# Sidechain by sidechain: a minibinder for a bacterial EIIB protein

The target is a phosphotransferase system EIIB component type 2/3 domain-containing protein from Vagococcus acidifermentans. None of these binders has been made or tested: structures and outcomes alike are computed predictions.

Target sequence: MIESRMPVSTEKIKQIVVVCYSGMATSAMGASILSRLCKEAGVDLPIHYQSVWQVDDDEGLLVVTQPELMQLAHERLPKAQTYVVANGLDYAGYAALAAMLSCPQTES

Starting minibinder, 89 residues: SNRDRKAVRGFFEMVLENGEDPEEVAEQWEESIEEMEEMIDELEERLEEEDGEDYEEIEEMFEMIRKEYRVDKKLFRIFEKLVEEYKNQ

Computed backbone of the complex, before any changes:
Amino acid sequence: MIESRMPVSTEKIKQIVVVCYSGMATSAMGASILSRLCKEAGVDLPIHYQSVWQVDDDEGLLVVTQPELMQLAHERLPKAQTYVVANGLDYAGYAALAAMLSCPQTES
Amino acid sequence: SNRDRKAVRGFFEMVLENGEDPEEVAEQWEESIEEMEEMIDELEERLEEEDGEDYEEIEEMFEMIRKEYRVDKKLFRIFEKLVEEYKNQ
């Protein structure tokens, strides 16, 4: 099956933030997983975790979110790009993101 | 579960790699859990008072926070054990 994912413009991304409601355990686990995968893939971008309520919107930001927070993230962070994982421990979702980031593509 | 323990160990290792104090992180995590408990209590009170159009929105937020809270508490218990092991080295 060939799935069309929403394009992520990797050239514009300067930092990554993994979010959840509280900004603690769930997003922290996700940031840890993604950080390891990115390090293994040679991706050198800052990766943070934070409450969705505390993130500062920016054009260079990639927000990694769960489905429950997708609408809120879009409303609060209209400049940022968004990537959705199934849950805080979605290794496959984080791995796909790390792979995408390691293969620079421009989609403008 | 074994997957949960691996994830929490990975985060614990990241805390150490970043030069952060695991005990301080545990304190922040516990404080976050307490804040979620307070929000859950507040939303329960609002649900008791709400009988109009906002009920479904409040209920959705309540269930979302409860789901995250349950996961956070479970993972925190694992993290606490790692902190205790670290202190006893």
């Amino acid at each position: 099956m060939i799935e069309s994912r929403m394009p992520v413009s990797t050239e514009k991304i300067k930092q990554i933030v993994v979010v959840c409601y509280s900004g603690m355990a769930t997003s922290a686990m996700g940031a840890s997983i993604l950080s390891r995968l990115c390090k293994e893939a040679g991706v050198d971008l800052p990766i943070h975790y934070q409450s969705v309520w505390q993130v500062d919107d920016d054009e260079g930001l990639l927000v990694v979110t769960q489905p429950e927070l997708m609408q809120l993230a879009h409303e609060r962070l209209p400049k940022a790009q968004t990537y959705v994982v199934a849950n805080g421990l979605d290794y496959a979702g984080y791995a796909a993101l790390a792979a995408m980031l390691s293969c620079p593509q421009t989609e403008s | 579960s074994n997957r949960d323990r691996k994830a929490v160990r990975g985060f614990f290792e990241m805390v150490l790699e970043n030069g952060e104090d695991p005990e301080e992180v545990a304190e922040q995590w516990e404080e976050s859990i307490e804040e979620m408990e307070e929000m859950i209590d507040e939303l329960e009170e609002r649900l008791e008072e709400e009988d109009g159009e906002d009920y479904e929105e409040i209920e959705e937020m309540f269930e979302m926070i409860r789901k995250e809270y349950r996961v956070d508490k479970k993972l925190f218990r694992i993290f606490e054990k790692l902190v205790e092991e670290y202190k006893n080295q």

The binder meets the target with three helices. Helix 1 sets Phe11 against the target's helical Ala28, Met29 and Ser32, while helix 2 lays Trp29 over target Met24, Ala25 and Met29. Helix 3 hydrogen-bonds through Glu68 and Asp72 to the target's loop around Ser22.

Each design makes swaps in the best binder so far, called the reference. Swaps always name binder residues.

## 1. Met64Phe and Glu68Tyr

On helix 3, Met64 touches target Tyr21, Glu68 and Leu69, and the binder's own Glu68 hydrogen-bonds to target Tyr21 and Ser22. Against the reference, this variant loses heavily on predicted affinity.

Phe64 keeps the same neighbours, but Tyr68 leaves the loop to bond with target Gln66 and Glu68. A carboxylate suits backbone NH groups, so its removal may be the cost, though neither swap is isolated.

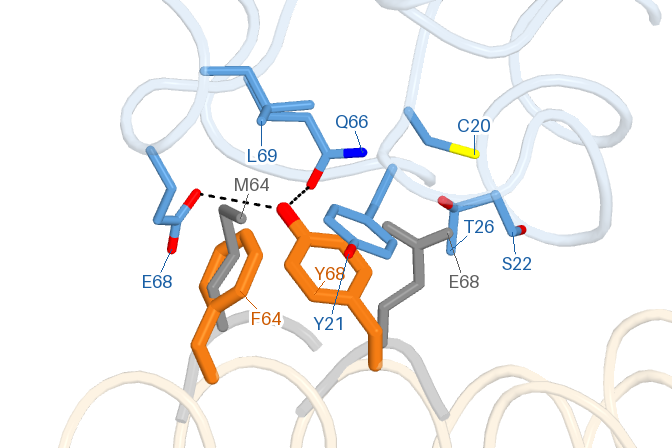
Glu68Tyr and Met64Phe near target Tyr21, Ser22, Gln66 and Glu68, with old side chains gray, new ones orange and target residues blue. These views use one predicted model apiece and draw its polar contacts as dashes; a bond that most other predictions lack is treated as absent in the text.

## 2. Ala7Phe and Asp72Phe

Ala7 on helix 1 grazes target Met29 and Leu89, while Asp72 hydrogen-bonds to target Ser22 and Thr26. If you make both swaps, predicted binding goes down sharply.

The variant cannot be placed reliably, so its contacts are unknown. Phenylalanine cannot reproduce aspartate's hydrogen bonds, and either ring might crowd the interface.

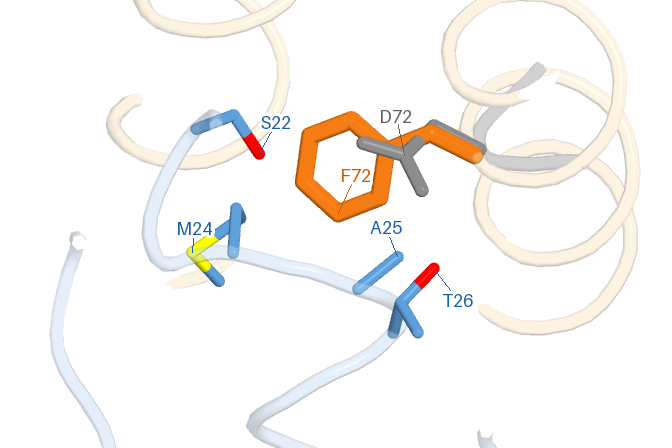
Asp72Phe, laid onto the reference pose, beside target Ser22, Ala25 and Thr26.

## 3. Lys67Glu and Asp72Glu

Lys67 on helix 3 forms a salt bridge with target Glu68, and Asp72 bonds to target Ser22 and Thr26. Swapping both for glutamate yields a binder expected to grip far less firmly than the reference.

Again, no trustworthy pose emerges. Glu67 may repel target Glu68, and Glu72 may be too long for the original hydrogen bonds.

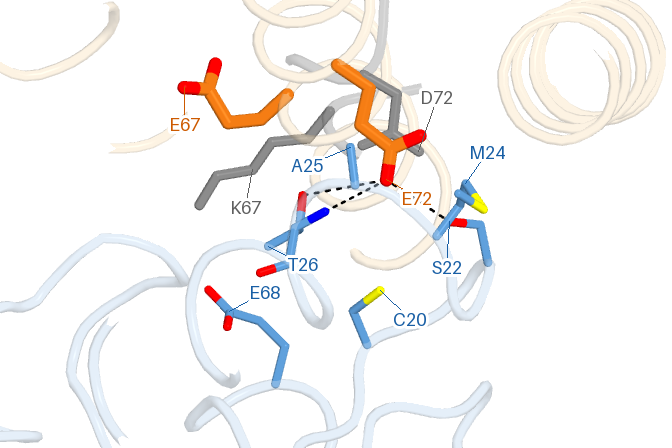
Asp72Glu and Lys67Glu with target Ser22, Thr26 and Glu68.

## 4. Gly10Ala, Met14Leu and Met36Tyr

On helix 1, Gly10 makes a backbone hydrogen bond to target Ser32, which Met14 also touches. Met36 on helix 2 rests on target Ser22. For this variant, predicted binding deteriorates greatly.

Leu14 keeps its contact, but Ala10 loses the backbone bond. Tyr36 bonds to target Ser22 while binder Glu68 lets go of that side chain. Disturbed hydrogen bonding is a plausible cause, with no single swap clearly responsible.

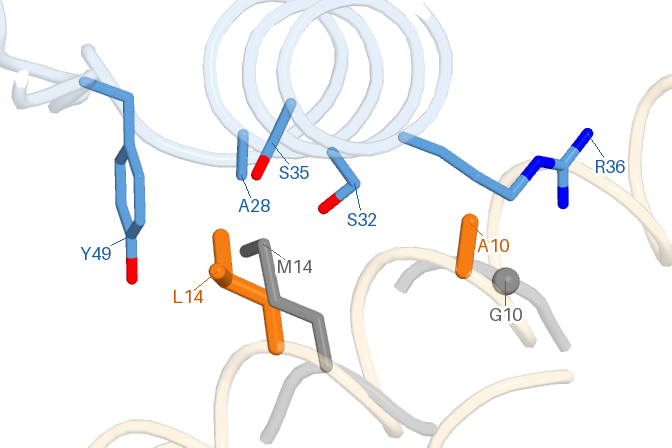
Met14Leu and Gly10Ala near target Ala28, Ser32 and Ser35.

## 5. Met14His and Ser32Trp

Met14 touches target Ser32, and the binder's Ser32, on helix 2, touches target Met24. Predicted affinity for this pair: compromised.

His14 bonds to target Ser32 and reaches target Ile33 and Arg36, while Trp32 covers target Met24, Ala25 and Ala28. But the binder shifts, and Gly10 and Phe11 lose their backbone bonds to target Ser32. The added contacts may not repay that displacement.

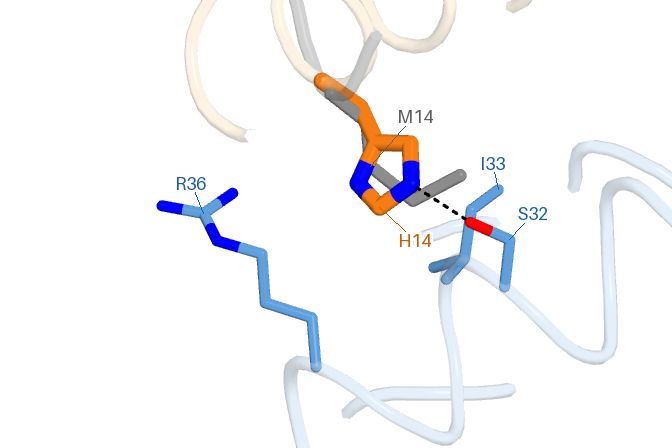
Met14His with target Ser32, Ile33 and Arg36, the old binder laid onto the new pose.

## 6. Met36Leu and Ile65Val

Met36 sits against target Ser22, and Ile65 on helix 3 against target Tyr21. The variant roughly ties with the reference on predicted affinity and is not kept.

Val65 still touches target Tyr21, now joined by binder Leu36, Met39 and Met61, while Asp72 loses its bond to target Ser22. Gains and losses may cancel.

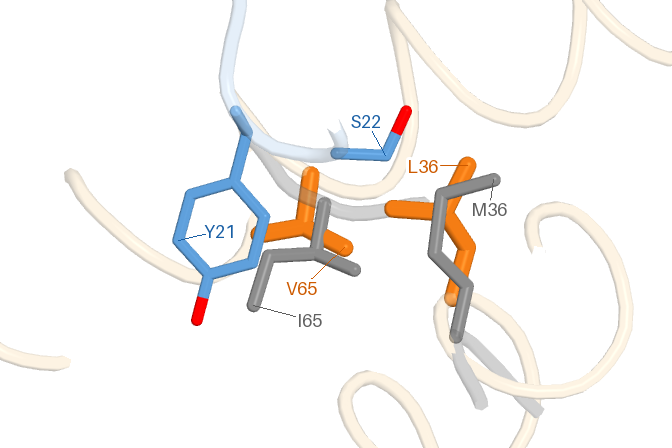
Met36Leu and Ile65Val beside target Tyr21 and Ser22.

## 7. Phe11Tyr and Met39Leu

Phe11 nestles among target Ala28, Met29, Ser32 and Tyr49, and Met39 on helix 2 brushes target Tyr21. Make these swaps, and modelled binding goes down.

Leu39 settles against target Tyr21. Tyr11 hydrogen-bonds to target Tyr49 instead of packing against it, and loses the backbone bond to target Ser32. This largely nonpolar site may prefer a ring without a hydroxyl.

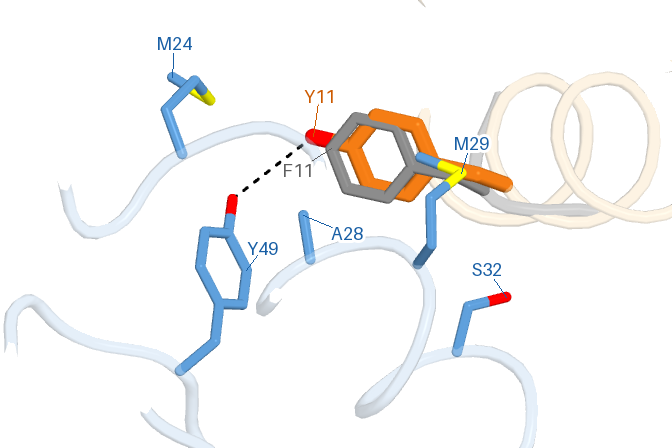
Phe11Tyr among target Ala28, Met29, Ser32 and Tyr49.

## 8. Glu31Arg and Met64Asn

Glu31 on helix 2 has no lasting contact with the target, while Met64 touches target Tyr21, Glu68 and Leu69. The swaps yield a binder predicted to grip more firmly, and it becomes the reference.

Arg31 also stays off the target, Asn64 gives up target Leu69, and binder Lys67 loses its salt bridge. The contacts do not explain the gain.

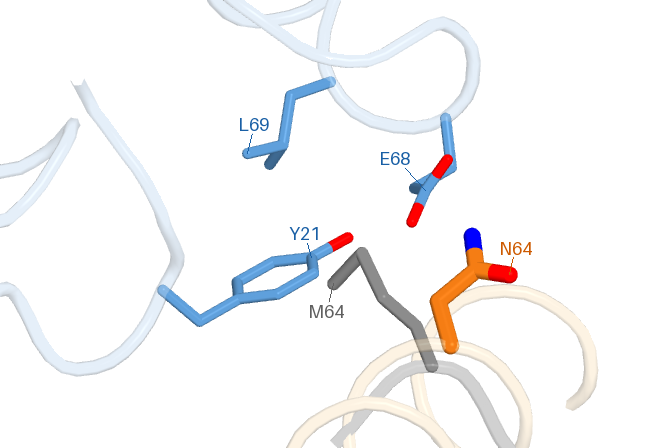
Met64Asn beside target Tyr21, Glu68 and Leu69.

## 9. Ser32Arg and Glu68Arg

Binder Ser32 touches target Met24, and binder Glu68 holds the backbone of target Tyr21 and Ser22. With arginine at both positions, computed binding deteriorates severely.

Arg32 lies along target Ser22 and Met24, but Arg68 only skims target Tyr21. As in design 1, losing the glutamate's hydrogen bonds accompanies a large drop, suggesting that it is an anchor.

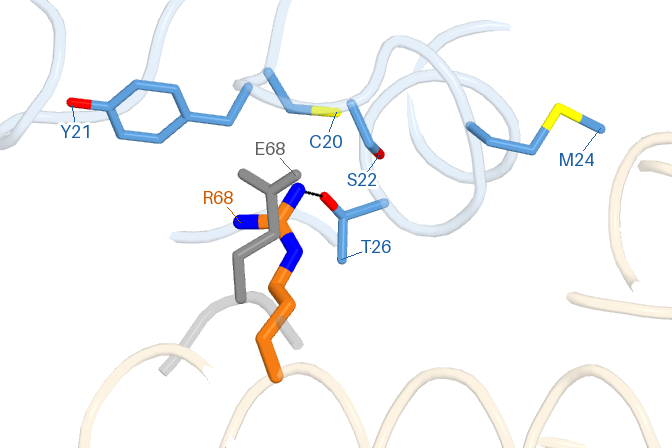
Glu68Arg near target Cys20, Tyr21 and Ser22.

## 10. Asp4Phe and Met14Trp

On helix 1, Asp4 hardly reaches target Leu89, and Met14 rests on target Ser32. Predicted affinity here: improved, so both swaps join the reference.

Phe4 packs against target Leu89. Trp14 spreads over target Ala31, Ser32, Ser35 and Tyr49, hydrogen-bonding to that Ser35. Together, the rings probably bury enough surface to outweigh the loss of the backbone bonds from Gly10 and Phe11.

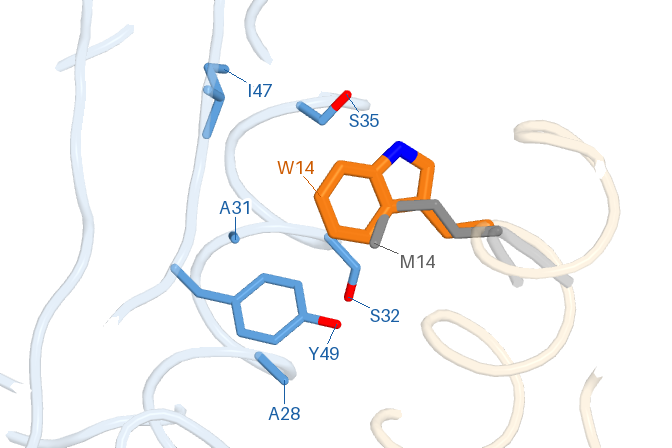
Met14Trp with target Ala31, Ser32, Ser35 and Tyr49.

## 11. Asn2Leu, Ser32Lys and Ile65Val

Asn2 on helix 1 has no steady target partner, binder Ser32 touches target Met24, and Ile65 touches target Tyr21. On predicted affinity, the variant about ties with the reference, which stays.

Leu2 finds no partner either, and Lys32 and Val65 keep their predecessors' neighbours, consistent with little change.

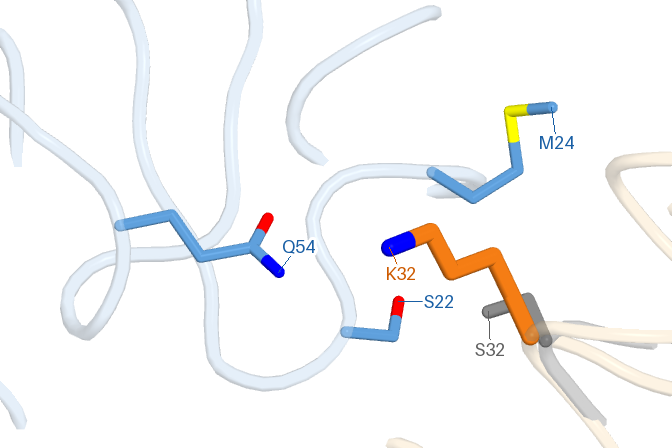
Ser32Lys near target Ser22, Met24 and Gln54.

## 12. Trp29Tyr and Ser32Lys

Trp29 spans target Met24, Ala25 and Met29, with binder Ser32 also on target Met24. If you make these swaps, predicted binding falls.

Tyr29 retains only target Met24, although Lys32 gains a bond to the backbone of target Ser22. Since design 11 tolerates Lys32, the smaller ring is the likelier cause.

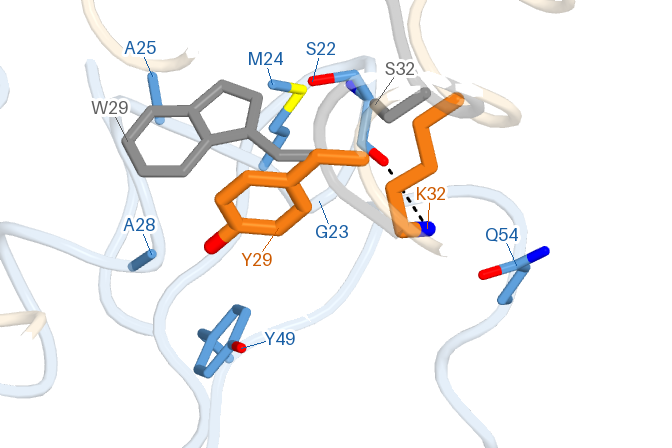
Trp29Tyr and Ser32Lys beside target Ser22, Gly23, Met24 and Ala25.

## 13. Phe11His and Ile65Val

In this reference, Phe11 contacts target Met24, Ala28, Met29, Ser32 and Tyr49, and Ile65 contacts target Tyr21. The swaps yield a binder expected to hold less firmly.

His11 loses target Met24 but hydrogen-bonds to target Ala28 and Ser32. Val65 keeps its contact and appears harmless in earlier designs, so burying the polar histidine probably costs more than its bonds return.

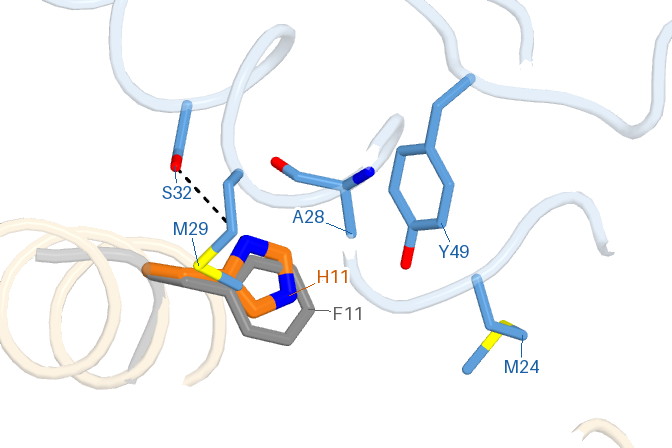
Phe11His among target Ala28, Met29, Ser32 and Tyr49.

## 14. Ser32Lys, Ile33Lys and Ile65Val

Binder Ser32 touches target Met24, its helix 2 neighbour Ile33 makes no consistent target contact, and Ile65 touches target Tyr21. For this variant, predicted binding improves, and all three swaps carry forward.

Both lysines lie against target Met24, with Lys32 also reaching target Gly23. Trp29 trades target Met29 for Ala28 and hydrogen-bonds to target Tyr49. Design 11 shares Lys32 and Val65 yet only ties, which points to Lys33, perhaps helped by the others. Its long hydrocarbon stem can cover methionine while its charge stays in water.

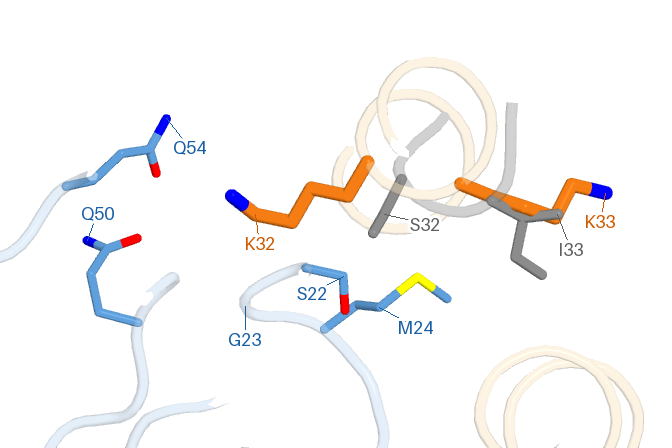
Ser32Lys and Ile33Lys near target Gly23, Met24 and Gln54.

## 15. Ala7Ile, Phe11Leu and Lys33Gln

Ala7 now rests on target Met29, Phe11 lies between the target's helix and Tyr49, and Lys33 covers target Met24. Predicted affinity for this trio: badly compromised.

Ile7 adds target Leu89, but Leu11 falls short of target Tyr49, Gln33 leaves the interface, and Trp29 loses its hydrogen bond. Thinner packing at binder positions 11 and 33 may both contribute.

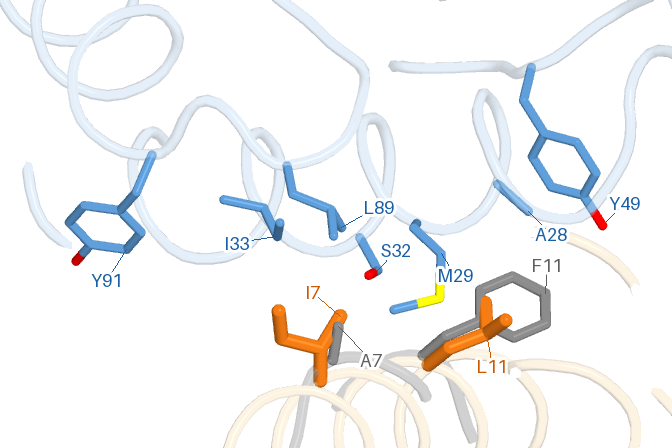
Phe11Leu and Ala7Ile with target Met29, Tyr49 and Leu89.

## 16. Met36Ser and Asn64Arg

Met36 touches target Tyr21 and Ser22, and Asn64 touches target Tyr21 and Glu68. Against the reference, the variant comes out about level on predicted affinity and is not kept.

Ser36 loses most of its packing, while Arg64 adds a bond to the backbone of target Glu68 and Met39 meets target Trp53. These changes may offset each other.

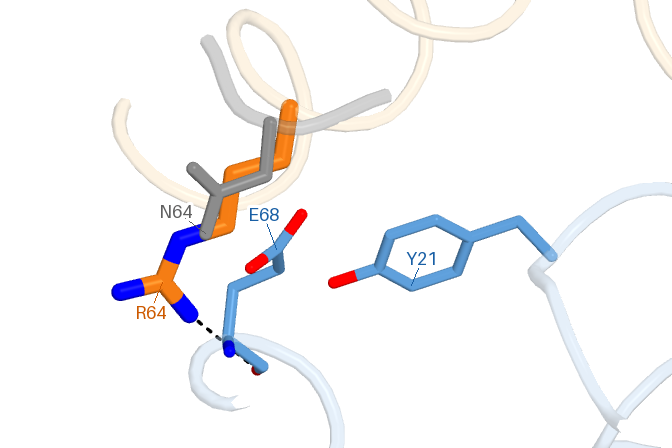
Asn64Arg beside target Tyr21 and Glu68.

## The resulting binder

Design 14 is the overall best, predicted to bind far better than the start. It carries Asp4Phe, Met14Trp, Glu31Arg, Ser32Lys, Ile33Lys, Met64Asn and Ile65Val.

Final sequence: SNRFRKAVRGFFEWVLENGEDPEEVAEQWERKKEEMEEMIDELEERLEEEDGEDYEEIEEMFENVRKEYRVDKKLFRIFEKLVEEYKNQ

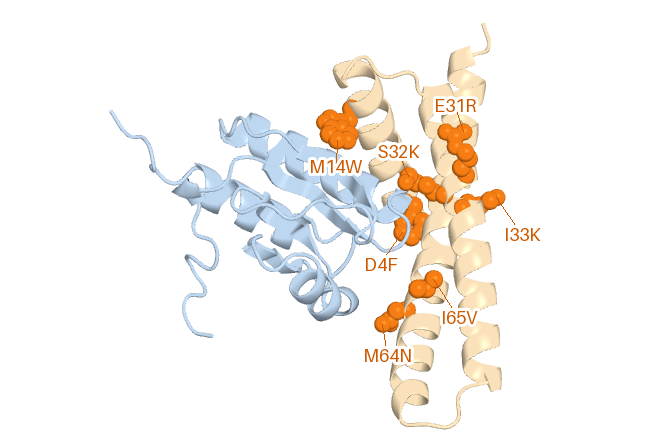
The whole final complex, target pale blue and binder pale orange, with side chains that differ from the start as orange spheres.

## What this target wants

The predictions favor carboxylates facing the target's Tyr21 to Thr26 stretch: glutamate at binder position 68 and aspartate at 72. Every design replacing either fares far worse, although each includes another swap.

Around the target's helix and Tyr49, they favor large aromatics at binder Phe11, Trp14 and Trp29, with Phe4 covering target Leu89. Target Met24 appears to suit long side chains such as binder Lys32 and Lys33. Binder positions 36, 64 and 65, around target Tyr21, seem more flexible.

The predictions argue against smaller or more polar residues at binder position 11, a smaller ring at 29, and new contacts that come at the expense of the acidic anchors.